# Designing a minibinder for translation machinery-associated protein 22

A small alanine, ringed by the binder's hydrophobic side chains, marks this site on translation machinery-associated protein 22 from Agaricomycetidae.

Target sequence: MASQISIRRIERNRRKFVTAVHGLEEFEIDLKKAAKFLAQKFATGASVTKNPQGQDEIVVQGDVSNEILELIENNTGLFKGVPAANVEIVEEKKKKGE

Starting minibinder, 86 residues: SNLDEAAVERLVDQTVEVIRSLGRSEEFARNARESFLRLARRKETPRDPVDELIDRIPAMHKSEEERRRFEPVFRELEAYARAGEQ

Structure prediction before any mutation:
């Protein structure tokens, strides 16, 4: 099985979403450069963060899950060679914190 | 909600004007406009585009002075969001 890339669309409350991308490092992608590219592309904040399992992920402020998938599908820049077939978009909602 | 697309586009342009006033590159300003307008024109909307702008503007602040520069457009966006909740 090829490595899985997850794009989690996370609703923090009714007005705040973040998009978390995990798995890109297995495709030799520099996560800090990718975070900077995404922040500039979508005019928002993005950074490399540790998830609760201690793994690196890119957290982008806002709902850009579909847009990131499009970048991967189009082999845009840093995402060249990342297989779109390995990408899963996951919806996530936190009940507490409305 | 049924968004007034012209009103959202005006707010996007106001936001981009603030971005330019901060000395950000023209490439960044074009990216911002493209990204924000794409959200405004989505046919399937898990999210109101006004709410998305409300999320992104604070994430762009690099200082209190920048926050103050965005404040007028941010307040207008919040007013739209409150009106749409009724």
């Amino acid at each position: 099985m090829a490595s899985q890339i997850s794009i989690r669309r996370i609703e923090r409350n009714r007005r705040k979403f973040v998009t978390a991308v995990h798995g890109l490092e297995e495709f030799e992608i520099d996560l800090k450069k990718a975070a900077k590219f995404l922040a500039q592309k979508f005019a928002t904040g993005a950074s490399v963060t540790k998830n609760p399992q201690g793994q690196d992920e890119i957290v982008v402020q806002g709902d850009v899950s579909n847009e990131i998938l499009e970048l991967i599908e189009n082999n845009t820049g840093l995402f060249k060679g990342v297989p779109a077939a390995n990408v899963e978009i996951v919806e996530e909602k936190k009940k507490k914190g409305e | 909600s049924n968004l007034d697309e012209a009103a959202v586009e005006r707010l996007v342009d106001q936001t981009v004007e603030v971005i330019r006033s901060l000395g950000r590159s023209e490439e960044f300003a074009r990216n911002a406009r493209e990204s924000f307008l794409r959200l405004a024109r989505r046919k399937e909307t898990p999210r109101d585009p006004v709410d998305e702008l409300i999320d992104r503007i604070p994430a762009m602040h690099k200082s209190e002075e920048e926050r103050r520069r965005f404040e007028p457009v941010f307040r207008e966006l919040e007013a739209y969001a409150r009106a749409g909740e009724q």

Every structure and outcome here is computed, not measured. Target residues are labelled as such, and all others belong to the binder. Each design modifies the working design, meaning the best so far.

## Helices 2 and 3

A32 grazes target A43, while E52 lies against target G62 and hydrogen-bonds to the target's D63 backbone. Does A to R at position 32, with E to Q at position 52, raise affinity? No, predicted affinity falls sharply, and no reliable binding arrangement emerges. Arginine may be too bulky here, though either mutation could be responsible.

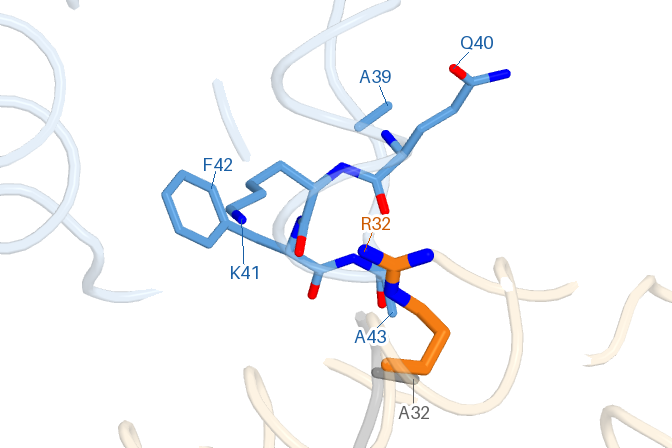
A to R at position 32, overlaid on the earlier pose near target A43, with the old side chain gray, the new orange and the target blue. Only one of the repeated predictions is pictured each time, with dashes for its possible hydrogen bonds; the text goes by what most predictions agree on, which may be fewer bonds.

E34 only brushes target K41. With E to K at position 34, would the binder lose grip? Yes, its modelled grip loosens. K34 finds no lasting partner, although D55 gains a salt bridge to target K16. The new positive charge may repel target K41.

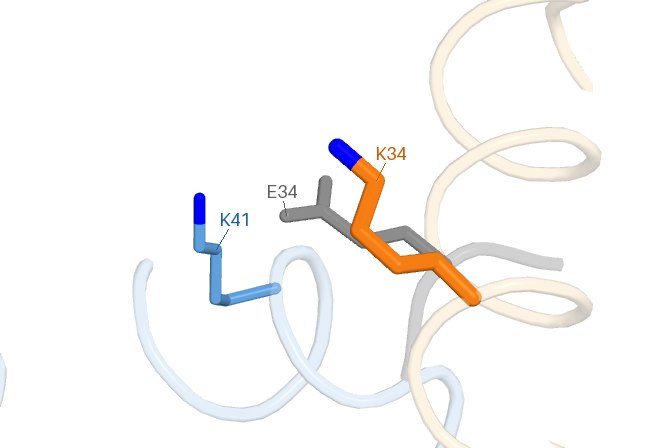
E to K at position 34, beside target K41.

D55 touches target K16 and hydrogen-bonds to the target's F17 backbone, and A59 meets target Q61. How does D to E at position 55, with A to L at position 59, affect binding? Negatively, the prediction says. The old contacts persist and L59 also reaches target T44, so contacts do not explain the loss.

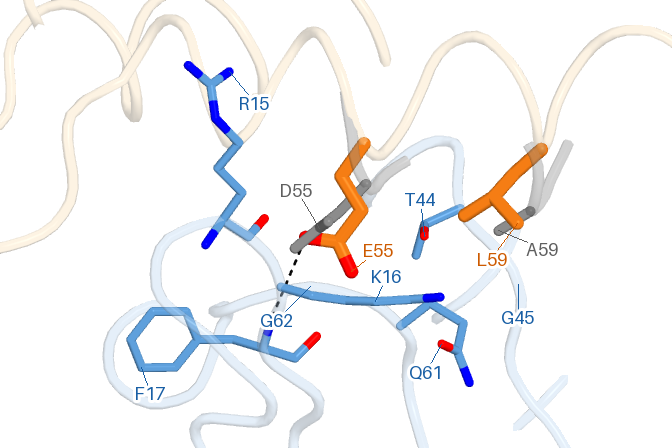
D to E at position 55 and A to L at position 59, near target K16, F17, T44 and Q61.

S35 rests against target F42. Does S to A at position 35 raise affinity? No, computed affinity drops. A35 keeps that contact, but R47 leaves target R15 and F17, while D48 pairs with target R15 and M60 reaches target T44. The binder may settle less favorably without the hydroxyl.

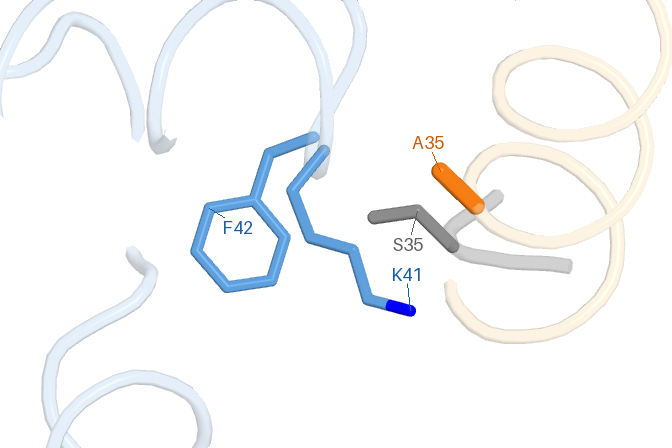
S to A at position 35, beside target K41 and F42.

A32 skims target A43, and M60 presses against it. Would A to L at position 32, with M to Q at position 60, cost grip? Yes, predicted grip loosens greatly, leaving the binder's placement uncertain. Crowding at 32 or added polarity at 60 could be the cause.

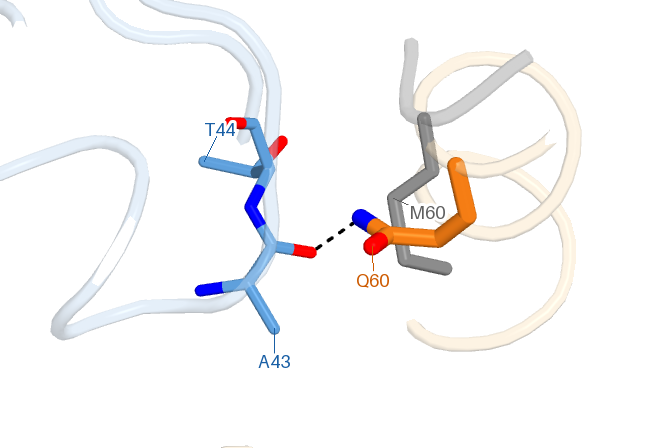
M to Q at position 60, near target A43 and T44.

## The charged flanks and helix 3

R38 lies along target E67 and forms a salt bridge with target E70. R47 touches target F17 and hydrogen-bonds to the target's R15 backbone. What is the impact of R to K at position 38, with R to E at position 47? Negative, by prediction. Both still touch the target, but that bridge and hydrogen bond disappear, perhaps outweighing contacts gained by D55 and M60.

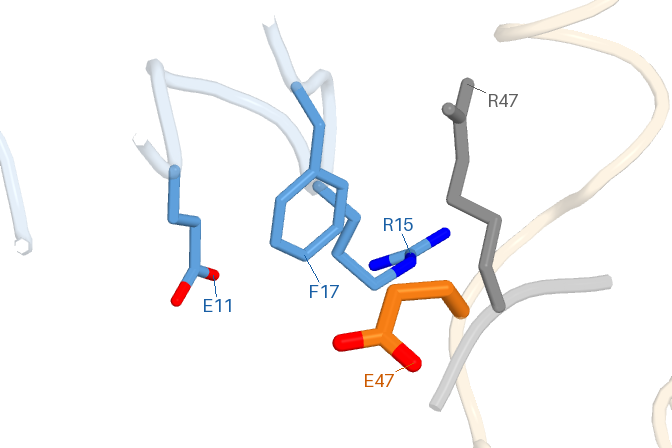
R to E at position 47, near target R15 and F17, with the old binder overlaid on the new pose.

E52 sits against target G62 and D63, bonding to the latter's backbone. Does E to G at position 52 improve affinity? No, modelled affinity declines. G52 makes no stable contact, although D51 settles against target R15. Glycine removes an anchor and may also destabilize helix 3.

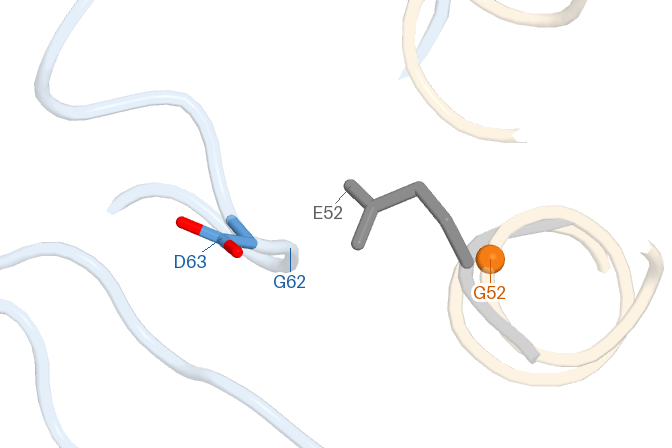
E to G at position 52, beside target G62 and D63.

P58, in helix 3, has no persistent target contact. Would P to E at position 58 loosen the grip? No, predicted grip tightens greatly, and this becomes the working design. E58 has no partner either, but D51 leans on target R15, M60 reaches target T44, and R56 moves its hydrogen bond from the backbone of target F42 to that of target D63. Removing proline, which disrupts helices, probably helps helix 3 seat itself.

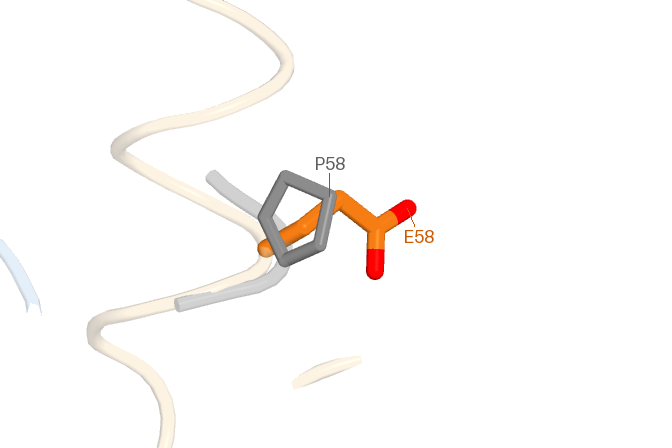
P to E at position 58, with no target residue near enough to draw.

## Helix 2 and the following loop

R38 now forms salt bridges with target E67 and E70. How does R to K at position 38 alone affect binding? The computed effect is negative. K38 still bridges to target E70 but merely touches target E67, and M60 leaves target T44. Arginine's broad charged tip likely spans these glutamates better.

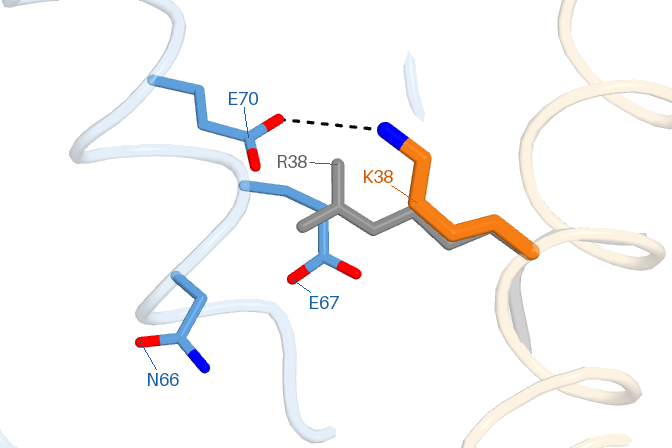
R to K at position 38, facing target E67 and E70.

F28 covers target Q40 and A43, and F36 also meets target A43. Does F to G at position 28, with F to D at position 36, increase affinity? No, predicted affinity plunges, and no dependable complex emerges. Together the mutations probably strip the hydrophobic cover from target A43.

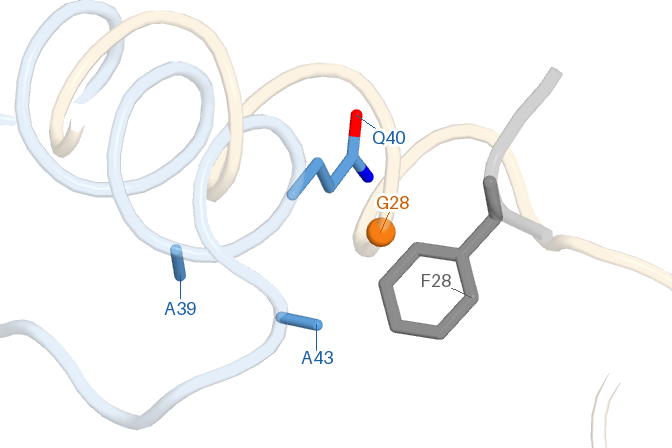
F to G at position 28, overlaid on the earlier pose near target Q40 and A43.

E44, in the loop, holds no lasting target contact. Would E to S at position 44 cost grip? No, modelled grip tightens, and S44 joins E58 in the working design. S44 also lacks a partner. D48 gains a salt bridge to target R15, R47 releases target R15 and F17, and D55 no longer nestles against target K16. The benefit seems indirect, perhaps through a shift in the loop.

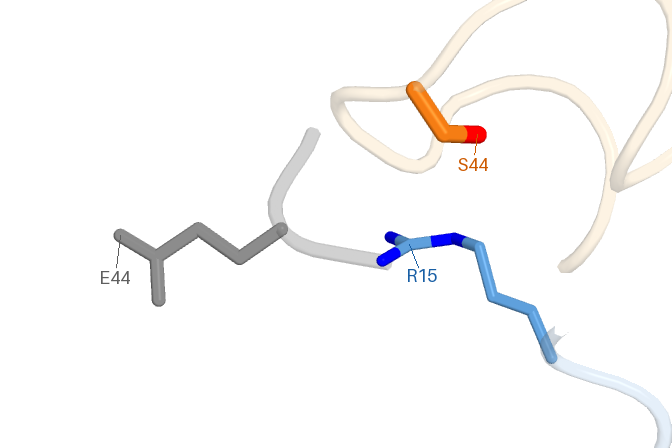
E to S at position 44, near target R15, with the old binder overlaid on the new pose.

## The central patch and its polar neighbors

D55 now forms a salt bridge with target K16. What impact does D to E at position 55 have? A negligible one, by prediction, so D55 stays. E55 keeps the bridge and also rests against that lysine, suggesting that either acid serves.

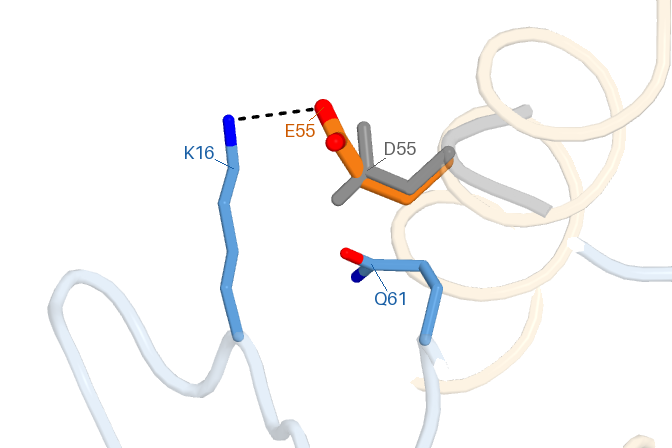
D to E at position 55, near target K16 and Q61.

A32 lightly contacts target A43, while M60 spans target A43 and T44. Does A to S at position 32, with M to L at position 60, raise affinity? No, computed affinity falls steeply, with no trustworthy placement. A hydroxyl at 32 or branching at 60 may fit poorly, but their effects cannot be separated.

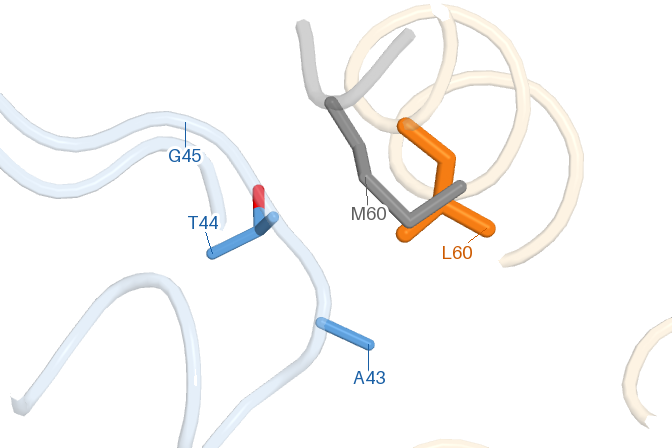
M to L at position 60, overlaid on the earlier pose near target A43 and T44.

R38 still bridges target E67 and E70. Would R to H at position 38 weaken the grip? Yes, predicted grip loosens greatly. H38 touches and hydrogen-bonds to target E67, but the salt bridges vanish, as do those of D48 and D55, while R47 regains target F17. Histidine is probably too short and too weakly charged.

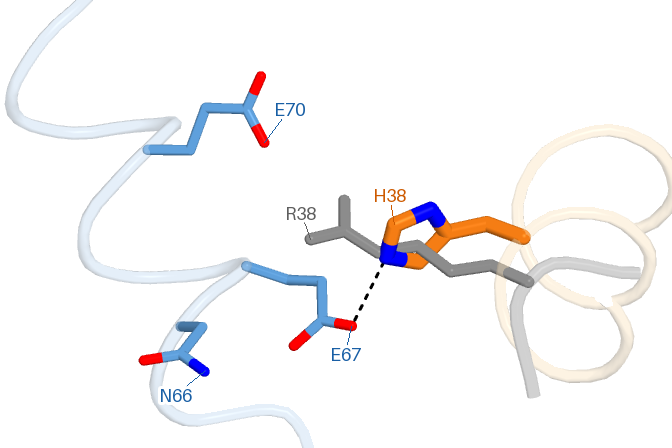
R to H at position 38, facing target E67 and E70.

N31 hydrogen-bonds to the target's Q40 backbone and touches target K41, while D55 pairs with target K16. How does N to W at position 31, with D to Y at position 55, affect binding? The predicted impact is strongly negative, and the complex is left ill-defined. Large rings may crowd out these polar interactions.

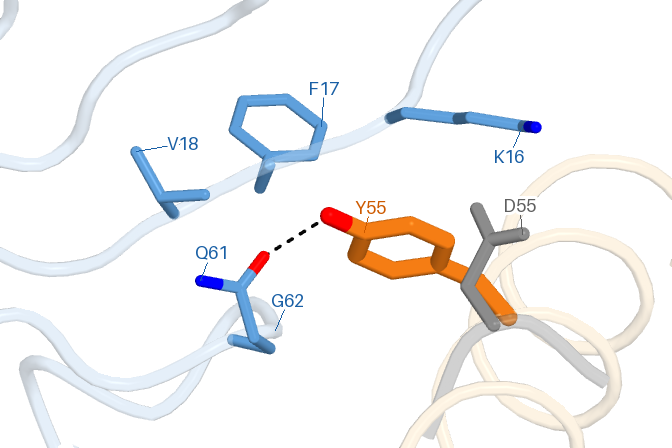
D to Y at position 55, near target K16, F17 and Q61.

F36 touches target A43, and M60 lies over target A43 and T44. Does F to Y at position 36, with M to F at position 60, raise affinity? Yes, predicted affinity improves, and both enter the working design. Y36 adds a hydrogen bond to the target's A43 backbone, and F60 extends its coverage to target A39 and Q40. The hydroxyl, the broader packing or both may explain the gain.

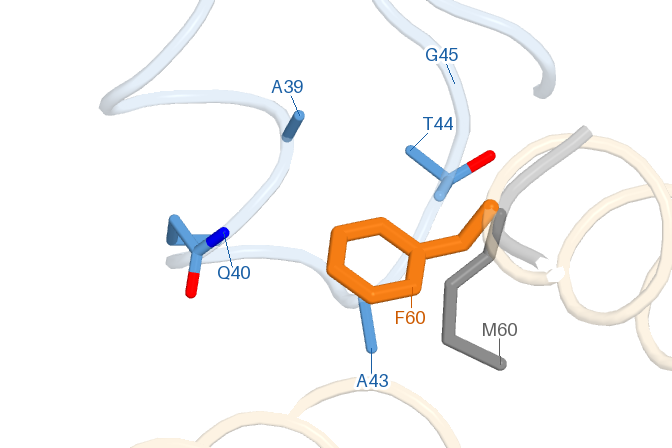
M to F at position 60, against target A39, Q40, A43 and T44.

## The whole interface

The best design carries Y36, S44, E58 and F60. It is predicted to bind far better than the start, with a confidently modelled interface.

Final sequence: SNLDEAAVERLVDQTVEVIRSLGRSEEFARNARESYLRLARRKSTPRDPVDELIDRIEAFHKSEEERRRFEPVFRELEAYARAGEQ

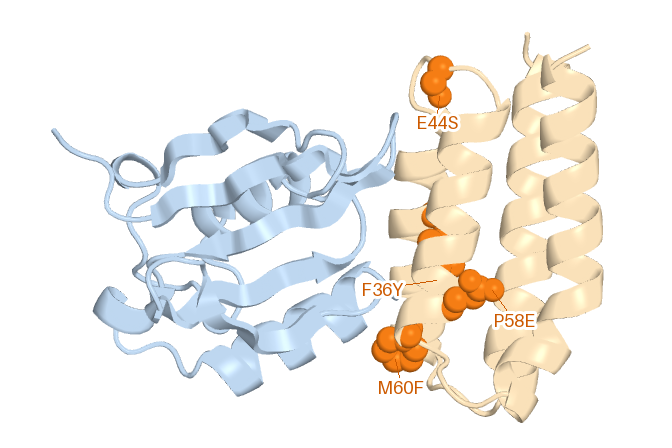
The final complex, with the target pale blue, the binder pale orange and mutated side chains as orange spheres.

The predictions favor aromatic side chains at 28, 36 and 60 around target A43, with N31 bonding to the target's Q40 backbone and serine at 35 against target F42. On the flanks, they favor arginine at 38 for target E67 and E70, glutamate at 52 for the target's D63 backbone, and acids at 48 and 55 for target R15 and K16. Away from direct contact, they prefer serine to glutamate at 44 and glutamate to proline at 58.

They disfavor lysine at 34, lysine or histidine at 38, and glycine at 52. Enlarging A32 or A59, placing rings at 31 and 55, or removing rings at 28 and 36 also looks risky, though that evidence comes only from paired mutations.